Mutating a minibinder against a Marinomonas protein

The target was a dATP/dGTP diphosphohydrolase N-terminal domain-containing protein from Marinomonas, possibly represented here by a single domain. Its site combined helical surfaces with two short strands joined by a loop.

Target sequence: MVTINSESKIAPTWFKSDRDESGDVEWLLKPLSGLEFMQVQSGASINSEGHFTYSGQAMRDALRFAIQNWKGFFDAEGKPIEYSQHMLNLVKQKYLVEVFNEIINRAFIREYEEKN

Starting minibinder, 70 residues: SREAIVRGFEEQFDKTIELAEKRGVPPGEALELLLDRIEAVLAARGLDSPDYREAVEELRERVAEYIANN

Structure prediction before any mutation:
Amino acid sequence: MVTINSESKIAPTWFKSDRDESGDVEWLLKPLSGLEFMQVQSGASINSEGHFTYSGQAMRDALRFAIQNWKGFFDAEGKPIEYSQHMLNLVKQKYLVEVFNEIINRAFIREYEEKN
Amino acid sequence: SREAIVRGFEEQFDKTIELAEKRGVPPGEALELLLDRIEAVLAARGLDSPDYREAVEELRERVAEYIANN
């Protein structure tokens, strides 16, 4: 018997960037659904060195699915920049890779955390 | 190849244990999840030859030994 609990959702939580020396950058991340994770995994592979690799589309999908908000990004006048998926185009790759890895790590262990 | 699967597991071994400890998950269960992820990636790529299945089976035995000793 398989149960689907439409009322049980893990709330998004903030993730603090280690790549930002100021300590201001944070990301609000929701857990990926099973279907979202499956879509991201469709772009996964294991290279000859044994590393998991992901297509650019899979990485972009995970970021779009999981990121709900951010903090710590400012314009040239020092005003906070409002989060939108489009604004991710302006973010340096080092931040995006860090967040992607956190999204995957959370999805990877989610089943255990939900049971306990 | 089989060697790549084993090497990937070995490279992820310490990181998986570290992640499990950080999140309060038993390390042995996190290692089993790592193998589930490897199998899912292989399935998504259509890589289900006997060599790949044997590699995963060998690694599951290693995880079982880890659990028994820890």

All structures and all gains or losses in binding were computed, and none was checked by experiment. Each candidate was made from the working design, the best so far, and compared with it.

The first candidate combined R37V and V41K in the binder's second helix. The starting design could not be placed reliably on the target, so its contacts were unknown. The pair was predicted to weaken binding. Placement remained uncertain, leaving no structural explanation.

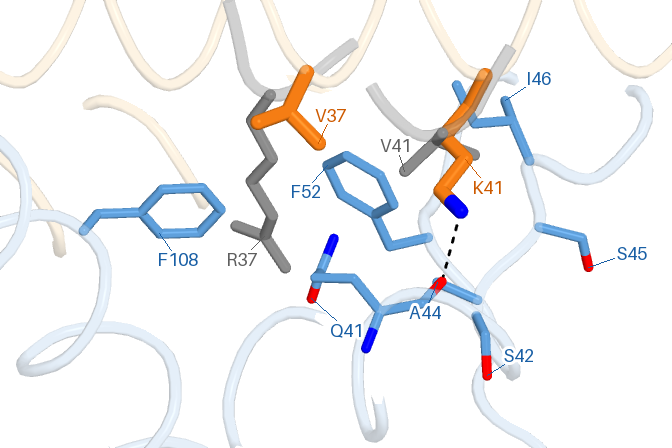
R37V and V41K near target Gln41, Ile46, Phe52 and Phe108, with old side chains in gray, new ones in orange and target residues in blue. These views use one predicted model apiece and draw its polar contacts as dashes; the text counts only contacts that most of the models share.

R23K exchanged one positive side chain for another in the binder's first helix. Predicted binding was reduced, with no dependable model of the complex to say why.

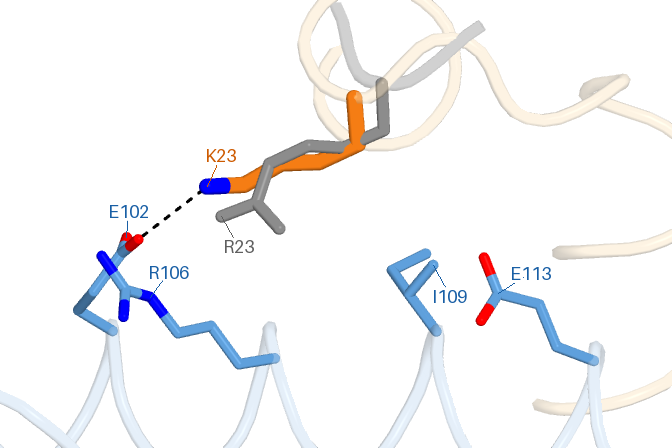
R23K with target Glu102, Arg106, Ile109 and Glu113.

E29D and V41Q shortened an acidic side chain and made a hydrophobic one polar, both in the second helix. This candidate was predicted to bind worse, and its position on the target was also unresolved.

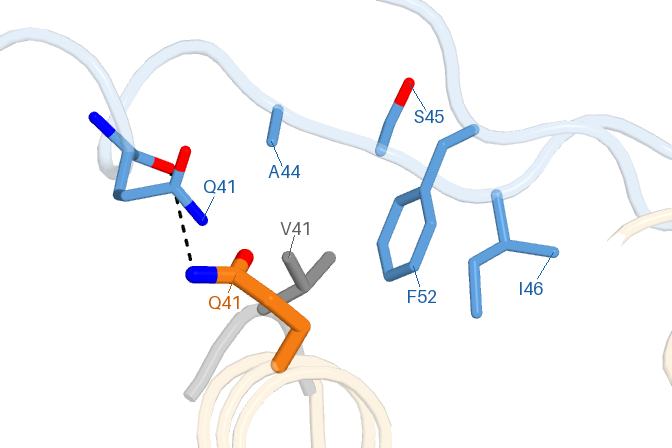
V41Q with target Ala44, Ser45, Ile46 and Phe52.

G8Y and L33Y added a bulky aromatic ring to each of the first two helices. Together they were expected to reduce affinity. The complex was again too uncertain to interpret.

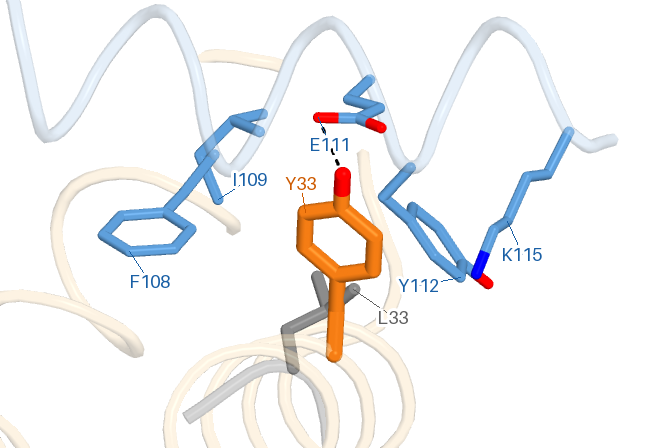
L33Y with target Phe108, Glu111, Tyr112 and Lys115.

V41S alone put a small hydroxyl-bearing residue in place of the second-helix valine. The candidate was predicted to bind more weakly. No contacts could be assigned, but this isolated mutation suggested that the valine's bulk or hydrophobic character mattered.

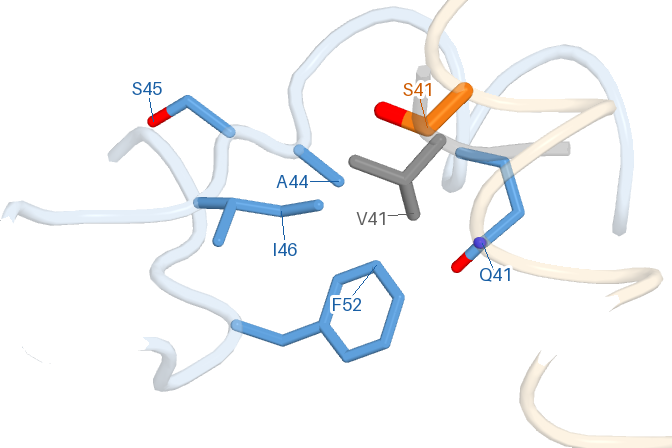
V41S with target Ala44, Ser45, Ile46 and Phe52.

L42M and V56I, still made on the starting design, exchanged hydrophobic residues in the second and third helices. Predicted binding improved, and both entered the working design. The binder could now be placed on the target, with its Met42 grazing target Ile46 and its Ile56 making no lasting contact. Such sparse contacts did not explain the gain, though altered packing between the binder's helices may have contributed.

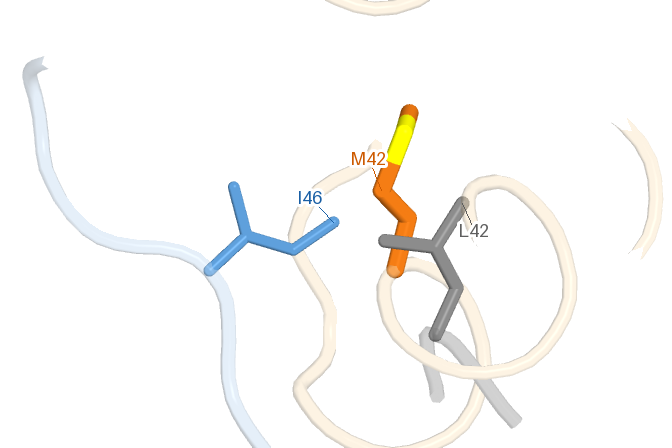
L42M with target Ile46.

R45K replaced a second-helix arginine that lay against target Ser45 and hydrogen-bonded to the backbone of target Ser42 and Ala44. Predicted binding was essentially unchanged, and the arginine stayed. Lysine kept the contact with Ser45 but lost the hydrogen bonds, which implied that they added little.

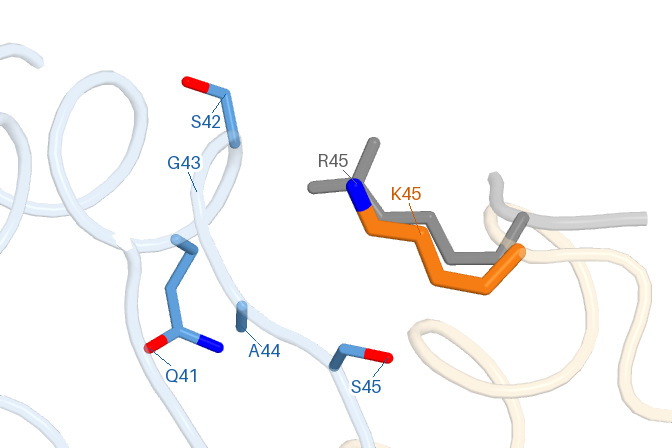
R45K with target Ser42, Ala44 and Ser45.

L47A trimmed a binder loop residue that only brushed target Ile46. The mutation was expected to enhance affinity and was carried forward. Alanine made no persistent contact itself, but binder Met42 and Tyr52 now rested against target Ile46, and binder Ile5 against target Ser48. Removing bulk probably let the surrounding residues settle around the target's strand and loop.

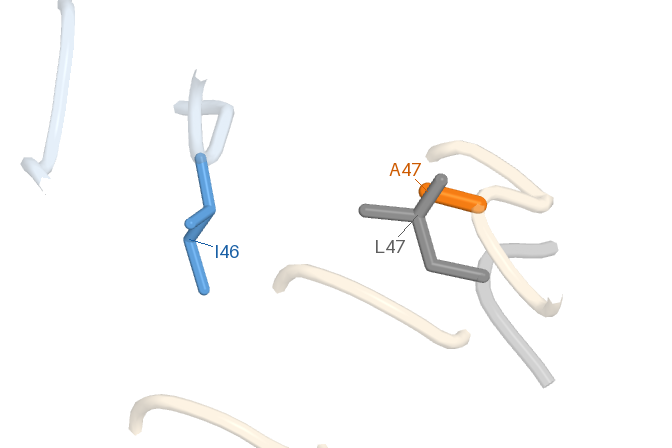
L47A with target Ile46.

V41P changed the binder valine now seen nestled among target Ala44, Ser45, Ile46 and Phe52. This candidate was predicted to bind far worse, and it could no longer be placed reliably. Proline lacks the backbone hydrogen-bond donor that a helix needs, so it may have distorted the second helix as well as removing a well-fitted side chain.

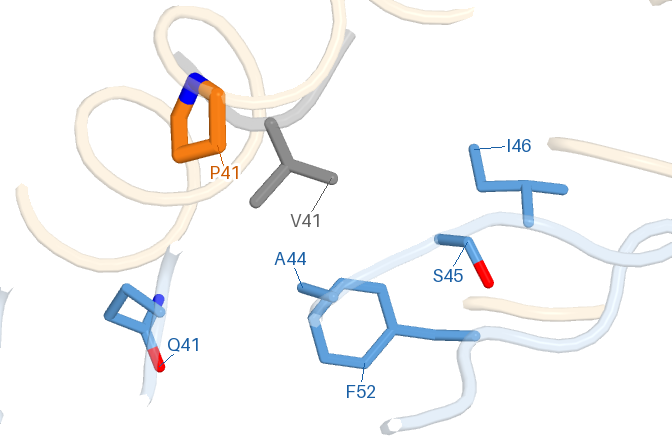
V41P with target Ala44, Ser45, Ile46 and Phe52.

I5Q and V25L altered a first-helix isoleucine that touched target Ser48 and a loop valine that touched target Ile109 and Tyr112. Predicted binding was greatly reduced. Binder Leu25 kept the valine's partners, whereas Gln5 only skimmed the target from Ile46 to Gly50. Binder Gln12, Leu19 and Arg23 lost contacts with target Phe52, Ile109 and Glu113, respectively, while binder Leu33 and Asp36 gained contacts with target Lys115. The first helix seemed to have loosened, though neither mutation could be singled out.

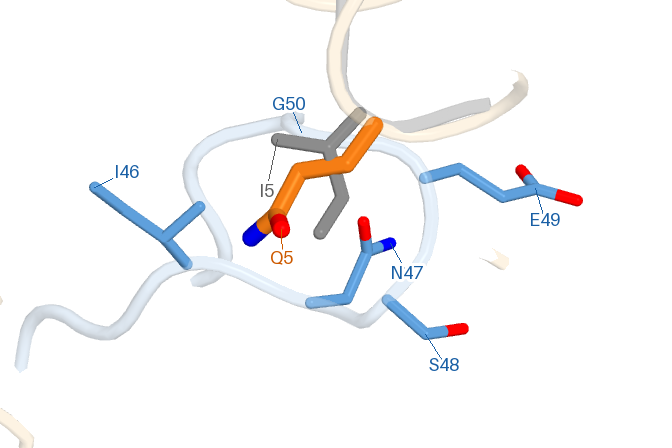
I5Q with target Ile46, Asn47, Ser48, Glu49 and Gly50.

I5N and L34D changed the same isoleucine along with a second-helix leucine that lay against target Phe52. The pair was predicted to weaken binding severely. No trustworthy complex emerged, but burying a charged aspartate beside an aromatic ring would plausibly be costly, and losing the isoleucine may have added to that cost.

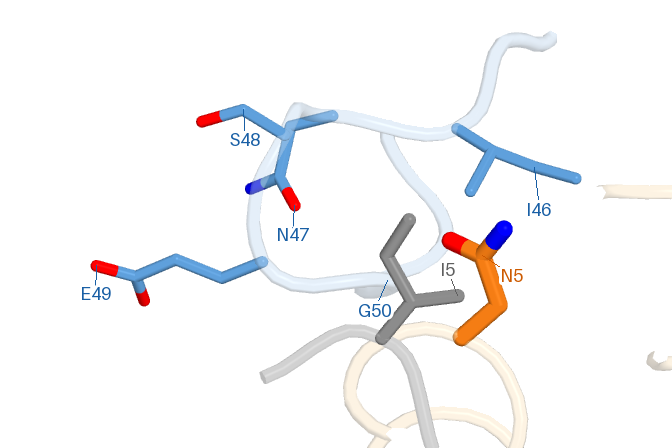
I5N with target Ile46, Asn47, Ser48, Glu49 and Gly50.

R23F and A30L came next. Binder Arg23 had touched target Ile109 and formed a salt bridge with target Glu113, while binder Ala30, in the second helix, scarcely reached target Phe108 and Ile109. The candidate was predicted to bind more tightly and became the working design. Its Phe23 stayed against Ile109, and its Leu30 engaged target Phe108, Ile109 and Tyr112. New salt bridges joined binder Lys22 to target Glu102 and binder Arg37 to target Glu111. Meanwhile Arg37 lost a hydrogen bond to target Tyr54, and binder Thr16 and Leu19 left Phe108. Fuller coverage of the hydrophobic patch was a likely reason for the gain, which belonged to the pair.

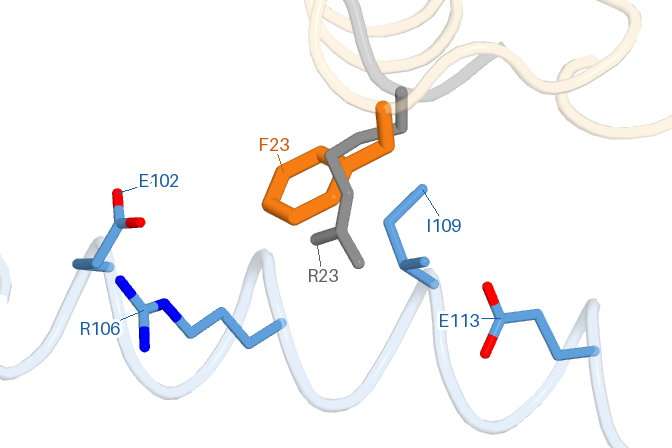
R23F with target Glu102, Arg106, Ile109 and Glu113.

L19N and L33M replaced two binder leucines. Leu19, in the first helix, touched target Asn105 and Ile109, and Leu33, in the second, touched target Phe108, Glu111, Tyr112 and Lys115. Predicted binding was about the same, so neither was kept. Binder Asn19 retained its partners and added a hydrogen bond to the Asn105 backbone, and binder Leu34 reached Phe108. Binder Met33 lost Lys115, however, and Arg37 lost its salt bridge. The gains and losses may have cancelled.

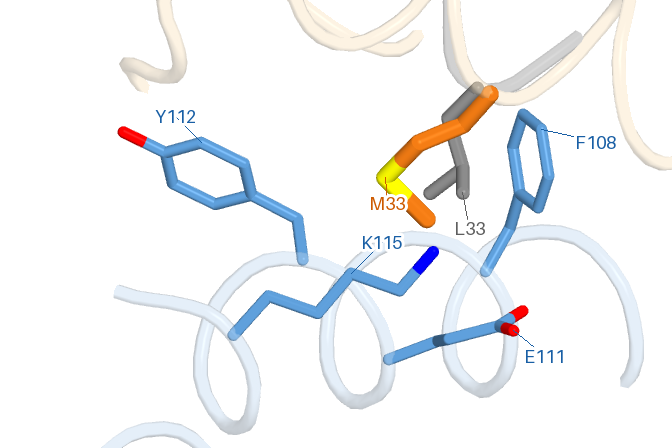
L33M with target Phe108, Glu111, Tyr112 and Lys115.

F9Y and L33F enlarged a first-helix phenylalanine that rested on target Ile46 and Gly50, together with the same Leu33. They were expected to reduce affinity sharply. Binder Phe33 kept the leucine's partners, while Tyr9 hydrogen-bonded to the Gly50 backbone but left Ile46. Binder Leu34 and Arg37 gained contact with target Phe108, but binder Glu11 and Tyr52 lost hydrogen bonds to target His51 and Ser48, and binder Pro26 left target Tyr112. The added bulk at either position may have shifted the fit.

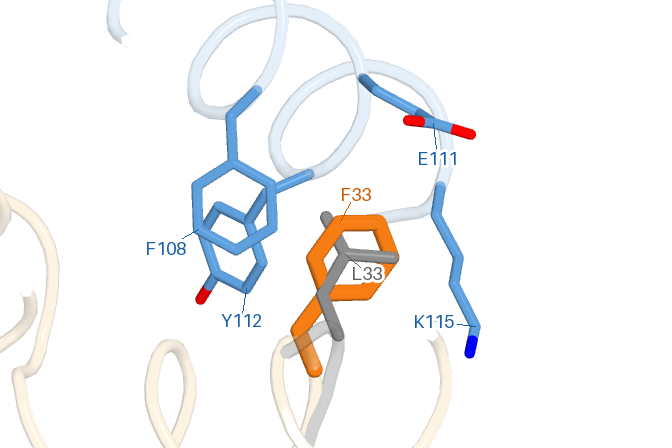
L33F with target Phe108, Glu111, Tyr112 and Lys115.

L30Y and R37L changed the binder leucine on the hydrophobic patch and the arginine that touched target Gln41 and Phe52 while pairing with target Glu111. The candidate was predicted to bind much more weakly, and its placement became uncertain. Crowding by tyrosine and loss of the salt bridge were both possible causes.

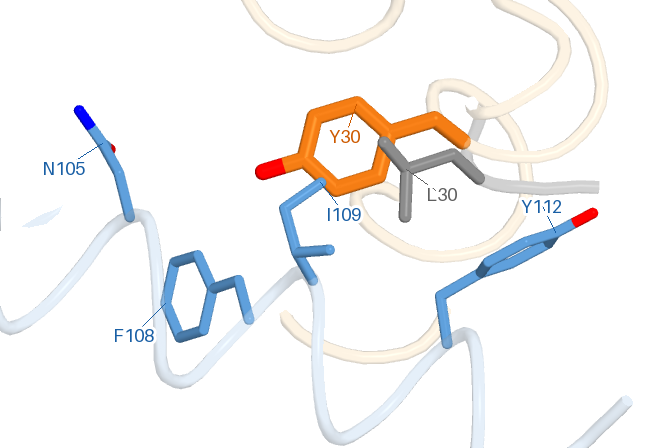
L30Y with target Asn105, Phe108, Ile109 and Tyr112.

E29R reversed the charge of a second-helix glutamate that lay against target Tyr112 and hydrogen-bonded to it. Predicted binding was greatly reduced. Arginine still touched Tyr112 but bonded to target Asn116 instead. Binder Leu34 gained contact with target Phe108, and binder Tyr52 lost its bond to the target Ser48 backbone. Glutamate probably served as a well-placed acceptor for the tyrosine hydroxyl, a role that arginine could not fill and that the shorter aspartate tried earlier might have struggled to reach.

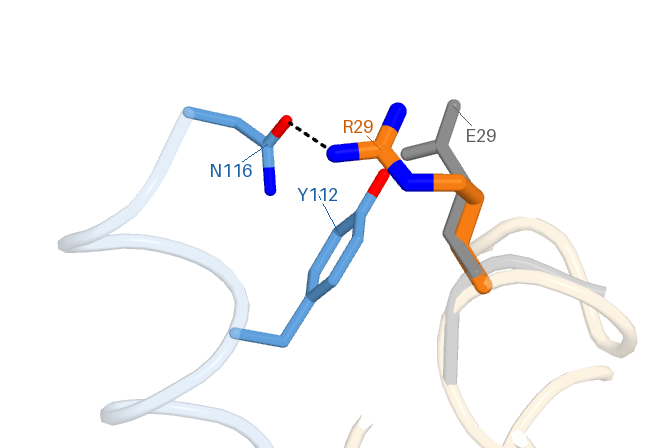
E29R with target Tyr112 and Asn116.

The best design overall carried R23F, A30L, L42M, L47A and V56I. It was predicted to bind far better than the start, through a confidently modelled interface.

Final sequence: SREAIVRGFEEQFDKTIELAEKFGVPPGELLELLLDRIEAVMAARGADSPDYREAIEELRERVAEYIANN

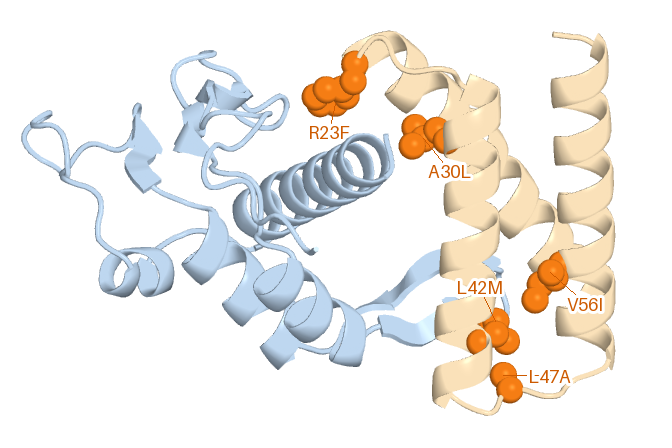
The final complex, with the target in pale blue, the binder in pale orange and the mutated side chains as orange spheres.

The predictions favored a binder that covered two hydrophobic patches on the target. Binder Phe9, Ile38, Val41 and Met42 gathered on the strand patch formed by target Ile46 and Phe52, with binder Ile5 beside target Ser48. Binder Leu19, Phe23, Val25, Pro26, Leu30 and Leu33 covered the helical patch of target Phe108, Ile109 and Tyr112. Nonpolar side chains of fitting size suited these positions, and a small residue was preferred at binder position 47. Around them, binder Glu29 hydrogen-bonded to target Tyr112, binder Lys22 and Arg37 paired with target glutamates, and binder Tyr52 bonded to the target backbone from Ile46 to Ser48. Binder position 45 accepted arginine or lysine.

The predictions disfavored serine or proline at binder position 41 and arginine at 29. With less certainty, because the mutations came in pairs, they also disfavored polar residues at 5 and 34, aromatic rings at 30 and 33, tyrosine at 9, and hydrophobic replacements for Arg37.